# Side chains at the interface of a minibinder and a phage protein

The target was a phage protein, or possibly one domain of it. Its binding site was largely helical, a stretch of nonpolar side chains bordered by charged ones, and a 77-residue minibinder lay against it using its second and third helices.

Target sequence: MLDLTAINANLYQIKMADGETLTLKRPTQALFESIIKIGELSKNSTDSKVMEQVMEIFCRILNRNTSNKSFTLGELQDDYDFTVALMVIGDYMKYYADEITAKVNFQVAQ

Starting binder sequence: DEEEEEEELEELAEVRRRPGSMSLTSVVDIIREILRRLAARGSDDSPPSRRISIAAARIMLEGFAVDYREHLRAASQ

Backbone model:
């Protein structure tokens, strides 16, 4: 039996610099498609454009939180290093790619 | 310092030459390790460190695009 409450469990969590833990929902289809489009264009983009796009993705990811918090690009550009933003993007995307596939396969195989 | 940065640029160049031969998870893990080493050195604002970080960003974003297209192709079969 497919349990939809189990699919919505185990959301990604990040501990922010202020000690608060944010829970982030799975990426929407629109977010996935935006990242892919940016990846395809990045070969021919300036370094400044790539940096801007990374921070935009980071902002959209943090705005997937379940705490009704809104982040703006300007706030995040002021508060976070590019390297930190990139590490978060990688971890978030890896988590959902690996976790969803493994969980569905385990439930089906039972 | 400069030797370590050149080694990291070479490591990234190897990943870029073979994106289709590596899983997305492996690409992400390699890039996060490089970025962790840059952060541990405390020189993220230097021109060489910034160059490495931007190169890593391009490679990671390309990896996401390749992996997603492979999932779409497989799902369409």
């Amino acid at each position: 039996m497919l349990d939809l409450t189990a699919i919505n469990a185990n959301l990604y969590q990040i501990k922010m610099a202020d000690g608060e833990t944010l829970t982030l929902k799975r990426p929407t289809q629109a977010l996935f498609e935006s990242i892919i489009k940016i990846g395809e264009l990045s070969k021919n983009s300036t370094d400044s454009k790539v940096m801007e796009q990374v921070m935009e993705i980071f902002c959209r990811i943090l705005n997937r939180n379940t705490s009704n918090k809104s982040f703006t690009l300007g706030e995040l550009q002021d508060d976070y290093d590019f390297t930190v933003a990139l590490m978060v993007i990688g971890d978030y995307m890896k988590y959902y790619a690996d976790e969803i596939t493994a969980k569905v396969n385990f439930q089906v195989a039972q | 310092d400069e030797e370590e940065e050149e080694e990291e640029l070479e490591e990234l160049a190897e990943v870029r030459r073979r994106p289709g031969s590596m899983s997305l998870t492996s690409v992400v893990d390699i890039i996060r390790e490089i970025l962790r080493r840059l952060a541990a050195r405390g020189s993220d604002d230097s021109p060489p460190s910034r160059r490495i970080s931007i190169a890593a960003a391009r490679i990671m974003l390309e990896g996401f695009a390749v992996d997603y297209r492979e999932h779409l192709r497989a799902a369409s079969q």

All structures and binding effects described here were computed, not measured. Every substitution was made in the binder, and each mutant was compared with the template, meaning the best design up to that point.

## Helix 3 and the charged border

The first mutant combined Arg32→Gln with Tyr68→Glu, and was predicted to destabilize the complex greatly. In the template, Arg32 formed a salt bridge with target Asp91, and Tyr68 rested on target Ile36. The mutant could not be placed reliably, so its contacts were unknown. A carboxylate is a poor partner for isoleucine, but either substitution could have contributed.

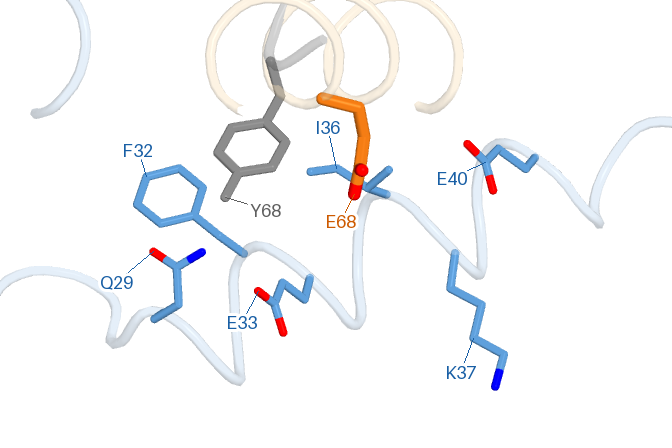
Tyr68→Glu overlaid on the template pose near target Phe32, Glu33 and Ile36, with the old side chain gray, the new one orange and target residues blue. In every panel, a dashed line is a polar contact in that particular model; only those that persist from model to model count as bonds in the text.

When Arg32→Ser and Phe64→Trp were introduced, predicted binding stayed about the same. Ser32 gave up the salt bridge but also removed a positive charge from beside target Lys94, effects that may have offset each other. Trp64 kept the phenylalanine's contacts with target Ile35 and Met93 but lost Ile89, so the larger ring offered no evident advantage.

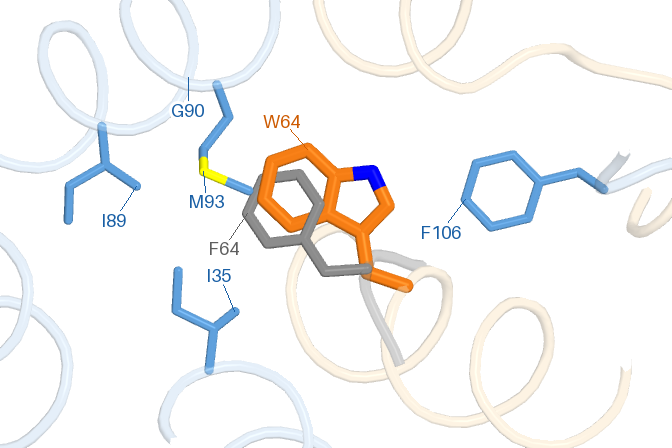
Phe64→Trp among target Ile35, Ile89, Gly90 and Met93.

Introducing Glu62→Tyr and Arg69→Gln lowered the predicted affinity sharply. Glu62 had only grazed target Gly39, Ser42 and Lys43, while Arg69 had paired with target Glu40. A bulky ring may have crowded the former site, and glutamine cannot form a salt bridge, but no dependable pose emerged to distinguish these explanations.

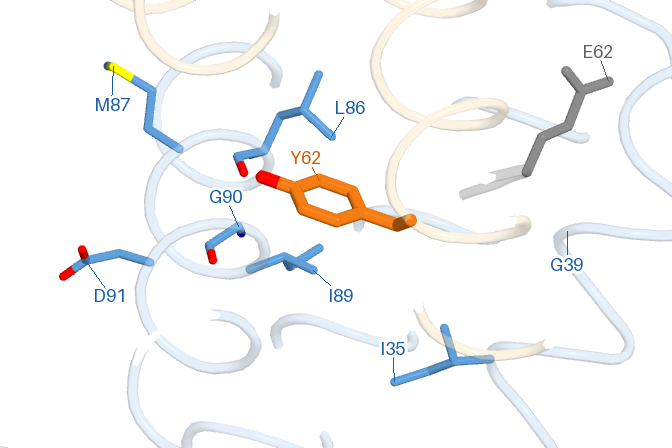
Glu62→Tyr overlaid on the template pose, with target Ile35, Gly39 and Leu86 drawn.

Leu61→Phe with Glu62→Val left the binder's modelled hold about as it was. Leu61 had barely reached a nonpolar pocket in the target, whereas Phe61 settled against Ile35, Ile38, Val54 and Ile89 there. Val62 touched target Gly39. The contacts did not explain why this fuller packing brought no gain.

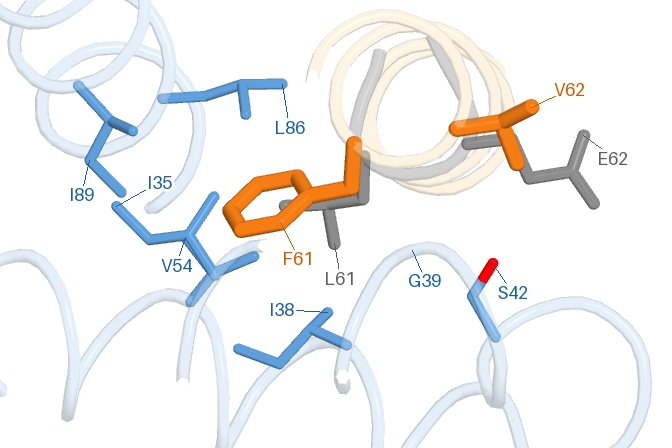
Leu61→Phe and Glu62→Val beside target Ile35, Ile38, Gly39, Val54 and Ile89.

In terms of predicted binding, Arg50→Ile with Tyr68→Ile was a large step backward. Arg50 had lain against target Met51 and Tyr68 against target Ile36, and the mutant had no trustworthy pose. Isoleucine is short and branched, so nonpolar character may not have made up for lost reach. The starting design remained the template.

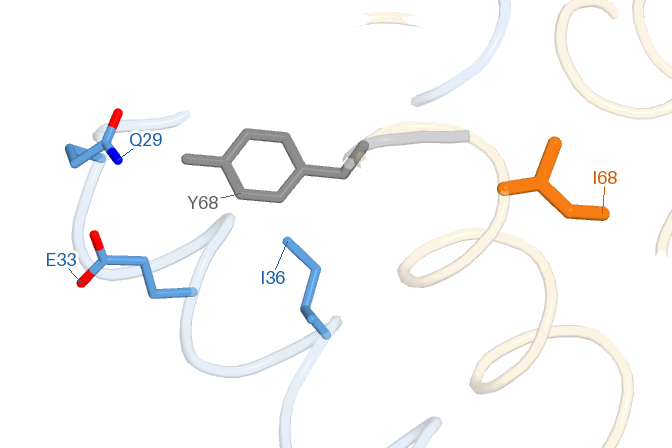
Tyr68→Ile overlaid on the template pose near target Gln29, Glu33 and Ile36.

## Helix 2 and the pocket facing position 61

Ala39→Leu together with Asp67→Ile was predicted to stabilize the complex. Neither original residue had made a lasting contact. Leu39 now reached target Thr83 and Met87, Ile67 brushed target Ile100, and binder Leu24 gained a contact with target Ala97. Leucine's extension of the nonpolar face was a plausible cause, although the substitutions were not tested separately. This mutant became the template.

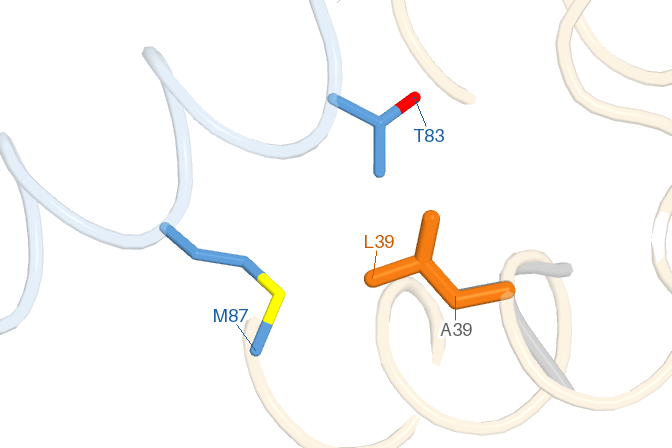
Ala39→Leu beside target Thr83 and Met87.

With Met22→Phe and Leu35→Asn in the binder, predicted binding weakened. Position 22 made no stable contact before or after. Leu35 had covered target Thr83, Leu86 and Met87, but the polar Asn35 met only Gly90. The helix appeared to shift: binder Leu38 took over Leu86 and Met87, while binder Leu24, Thr25 and Val28 each lost contact with a former partner. This suggested that Leu35 helped to seat helix 2.

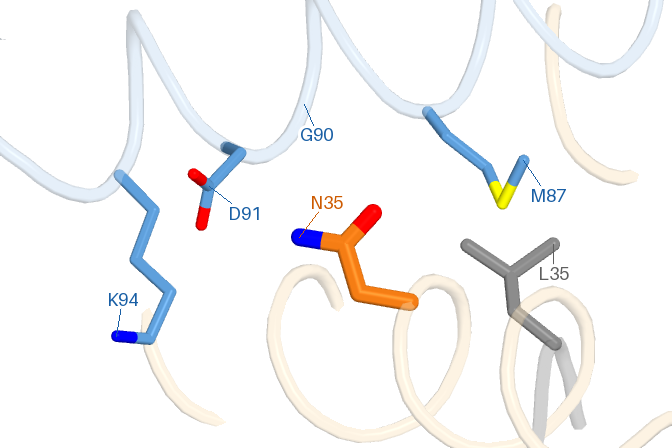
Leu35→Asn near target Met87, Gly90, Asp91 and Lys94, with the template binder overlaid on the mutant pose.

Introducing Leu35→Phe and Leu61→Trp greatly lowered the expected affinity. Leu35 had already fitted closely against target Leu86 and Met87, whereas Leu61 had sat loosely at its pocket. No credible pose was found. Two enlarged side chains may have exceeded the available space, though neither could be blamed individually.

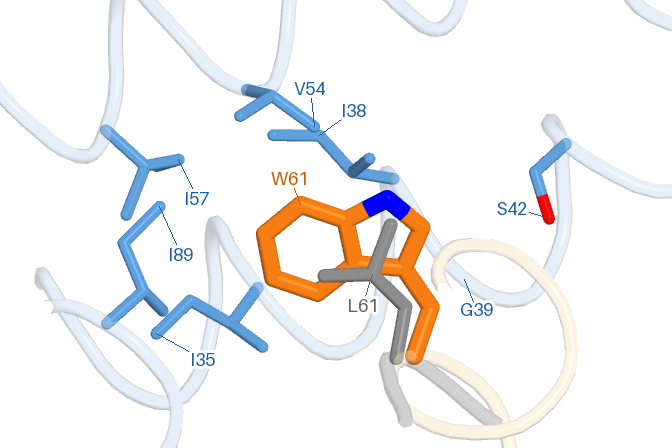
Leu61→Trp among target Ile35, Ile38, Val54, Ile57 and Ile89.

Val28→Leu with Leu61→Gln left the predicted hold far looser, and the binder's position was again uncertain. Val28 had nestled against target Gly90 and Lys94, where a longer side chain might push the helices apart. Gln61 would have offered a polar amide to a pocket with little means of hydrogen bonding to it.

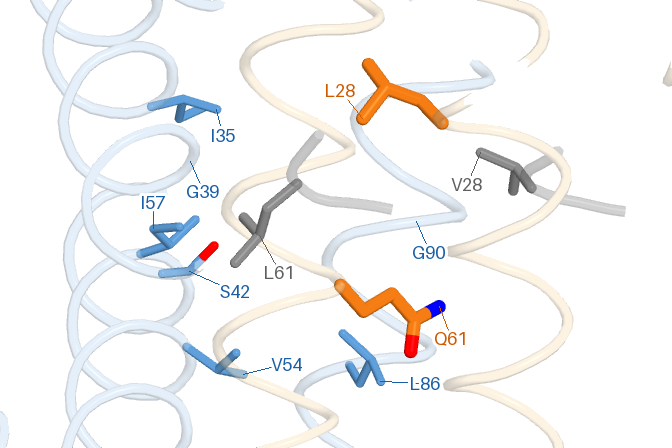
Leu61→Gln and Val28→Leu overlaid on the template pose, with target Ile35, Val54, Ile57 and Gly90 drawn.

For predicted binding, Arg32→Leu with Leu61→Phe was an improvement over the template. Leu32 traded the salt bridge to target Asp91 for packing against Met87, and removed the like charge near target Lys94. Phe61 filled the pocket formed by target Ile35, Ile38, Val54, Ile57 and Ile89, and binder Glu62 gained a hydrogen bond to target Ser42. Phe61 had brought no gain alongside Val62, so the benefit may have depended on Leu32 or on retaining Glu62. Both substitutions were carried forward.

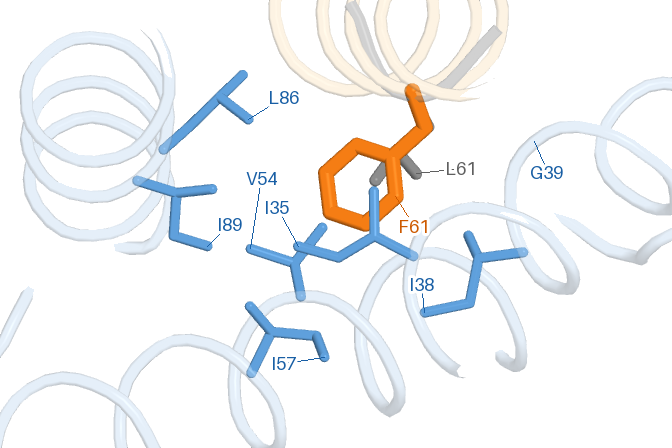
Leu61→Phe among target Ile35, Ile38, Val54, Ile57 and Ile89.

## The periphery of the interface

The pair Asp44→Asn and Arg69→Pro left the computed stability of the complex essentially unchanged. Asn44 removed a negative charge from near target Asp81. Pro69 gave up the salt bridge to target Glu40 and touched Ile36 instead. Binder Tyr68 gained contacts with target Met93 and Ala97, while binder Glu62 lost its hydrogen bond. The Glu40 salt bridge thus seemed dispensable here, casting suspicion on Tyr62 in the earlier Glu62→Tyr, Arg69→Gln mutant.

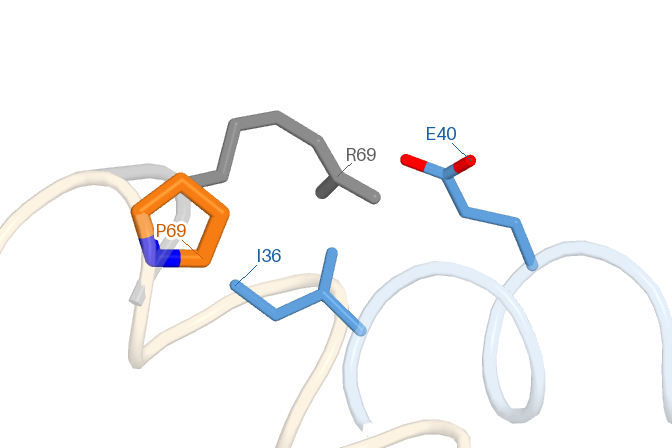
Arg69→Pro beside target Ile36 and Glu40.

When Pro19→Glu and Leu38→Val were introduced, predicted binding improved. Position 19, in helix 1, made no stable contact in either form, and Val38 lost the leucine's glancing contact with target Thr83. Elsewhere, binder Leu24 met target Lys94 and binder Leu72 reached target Val108. The substituted residues' own contacts did not explain the gain, which may have come from a small change in how the helices sat. This mutant became the template.

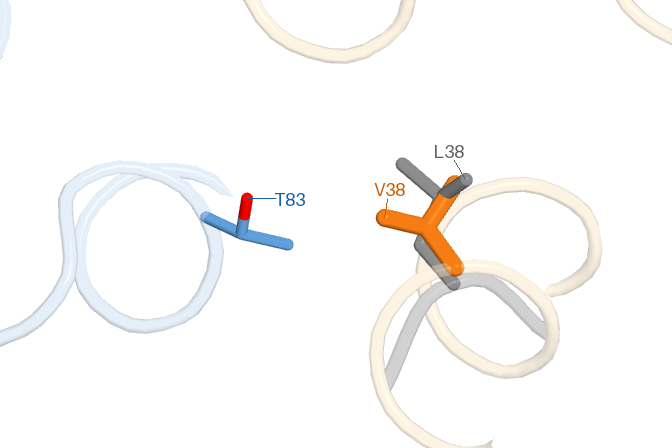
Leu38→Val near target Thr83.

## Along the target-facing sides of helices 2 and 3

Introducing Leu24→Tyr and Met60→Gln lowered the predicted affinity steeply. Leu24 had leaned on target Lys94, and Met60 had spanned target Leu86, Ile89 and Gly90. The mutant yielded no reliable pose. Glutamine is similar to methionine in length, but burying its amide against that nonpolar surface would probably be costly. The added bulk of Tyr24 could also have mattered.

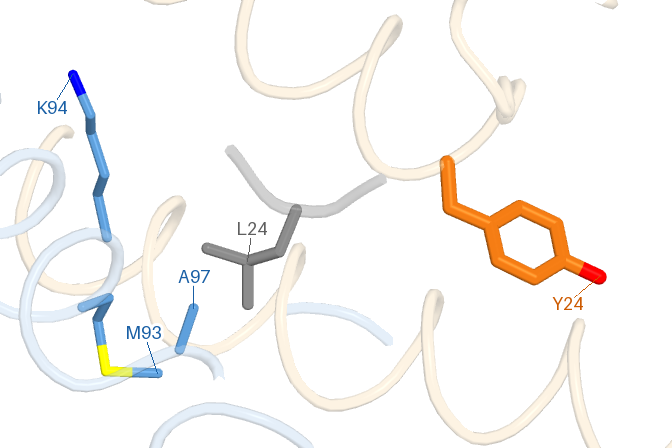
Leu24→Tyr overlaid on the template pose near target Met93, Lys94 and Ala97.

Arg58→Ser with Ala75→Phe left the modelled hold much looser. Arg58 had hydrogen bonded to the target backbone at Ser42 and Ser45, formed a salt bridge with Asp47 and lain against Val50. The short Ser58 managed only a hydrogen bond to target Ser42. Phe75 lost the alanine's contact with target Val108, and binder Leu24, Met60 and Glu62 also lost contacts, despite some new packing elsewhere. Dismantling the arginine's network was the likelier cause, though it was not isolated.

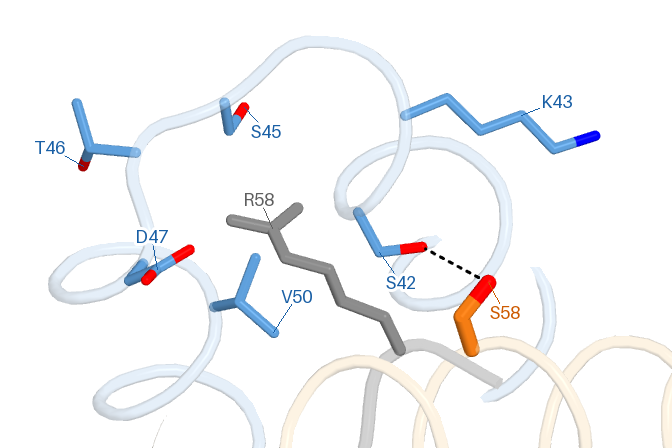
Arg58→Ser beside target Ser42, Ser45, Asp47 and Val50.

In predicted binding, Asp44→Glu with Met60→Gln was a large step backward and gave no dependable pose. Asp44 had scarcely touched target Asp81, and glutamate preserved its charge. That conservative change made the loss of methionine from target Leu86, Ile89 and Gly90 the more probable explanation.

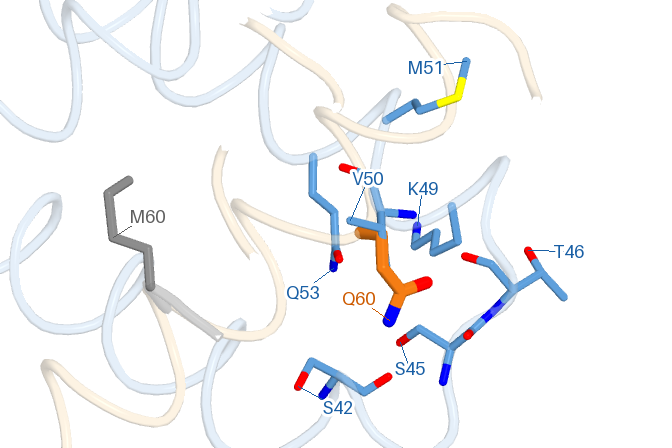
Met60→Gln overlaid on the template pose, with target Ser42, Val50 and Met51 drawn.

Met60→Gln combined with Ala74→Arg was predicted to destabilize the complex severely, and the binder could not be placed with confidence. Ala74 had made no persistent contact with the target. Gln60 had now accompanied three different partners with the same result, which strongly suggested a need for a nonpolar side chain at this position.

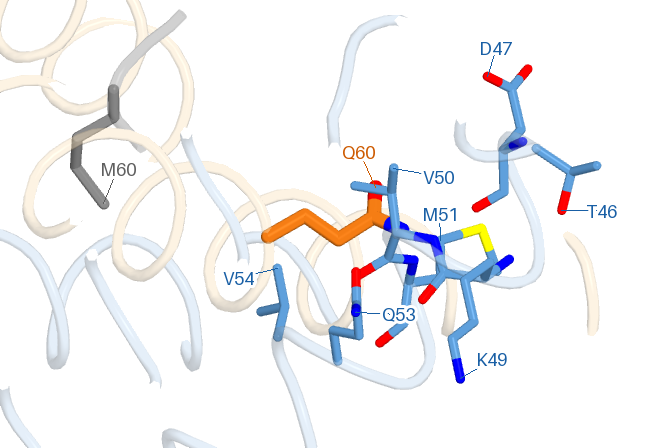
Met60→Gln overlaid on the template pose, with target Asp47, Val50, Met51 and Val54 drawn.

When Tyr68→Arg and Ala74→Arg were introduced, predicted binding weakened greatly. In this template the Tyr68 ring lay among target Phe32, Ile36 and Val104, a nonpolar patch ill suited to a charged group. The pose was unreliable, and a contribution from Arg74, previously a noncontacting alanine, could not be excluded.

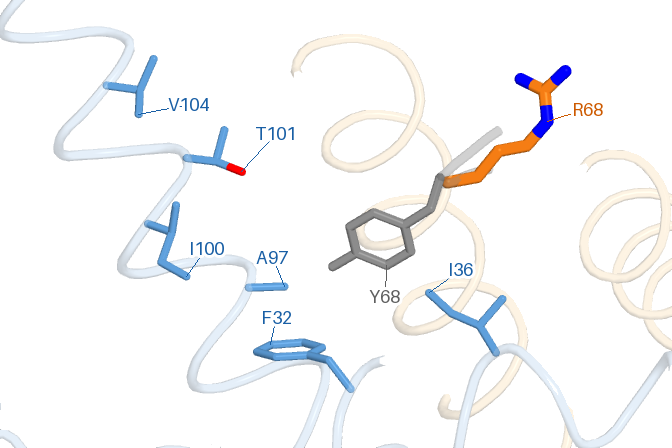
Tyr68→Arg near target Phe32, Ile36, Ile100 and Val104.

Introducing Ile67→Trp and Tyr68→Arg lowered the expected affinity by a wide margin, leaving no credible pose. Ile67 had no lasting contact in the template, so removing the tyrosine from target Phe32, Ile36 and Val104 was the likelier cause. Glutamate, isoleucine and arginine at position 68 had all accompanied large predicted losses, consistent with a preference for the aromatic ring.

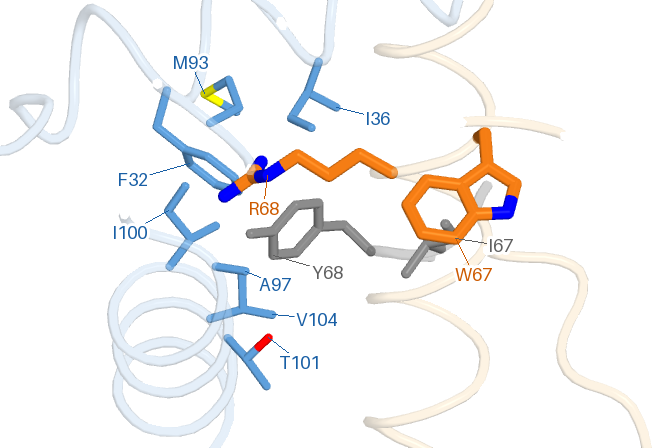
Tyr68→Arg and Ile67→Trp overlaid on the template pose near target Phe32, Ile36, Ile100 and Val104.

## The complete interface

The best design carried Pro19→Glu, Arg32→Leu, Leu38→Val, Ala39→Leu, Leu61→Phe and Asp67→Ile. It was predicted to bind far better than the starting design, with a confidently modelled interface.

Final binder sequence: DEEEEEEELEELAEVRRREGSMSLTSVVDIILEILRRVLARGSDDSPPSRRISIAAARIMFEGFAVIYREHLRAASQ

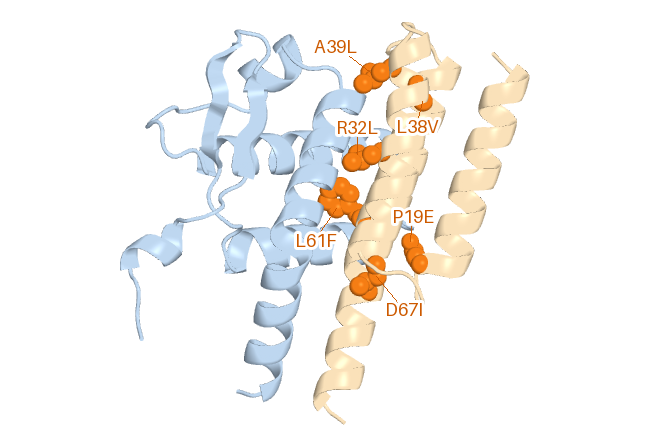
The final complex, with the target pale blue, the binder pale orange and side chains that differ from the start shown as orange spheres.

The predictions favored a continuous nonpolar face on the binder. In helix 2, this meant leucines at 32, 35 and 39 around target Met87, with a compact Val28 against target Gly90. In helix 3, it meant Met60 over target Leu86 and Ile89, Phe61 in the pocket lined by target Ile35 and Ile38, an aromatic residue at 64, and Tyr68 against target Phe32, Ile36 and Val104.

At the border, the predictions favored keeping the long, positively charged Arg58, which reached both target Asp47 and the nearby backbone. The salt bridges made by binder positions 32 and 69 appeared replaceable. The changes to avoid were polar side chains at 35, 60 and 61, loss of the ring at 68, and probably extra bulk at 28, 35 or 62 or a ring as large as tryptophan at 61. Because substitutions were always made in pairs, these preferences were inferences, best supported at positions 60 and 68, where the predicted losses recurred with different partners.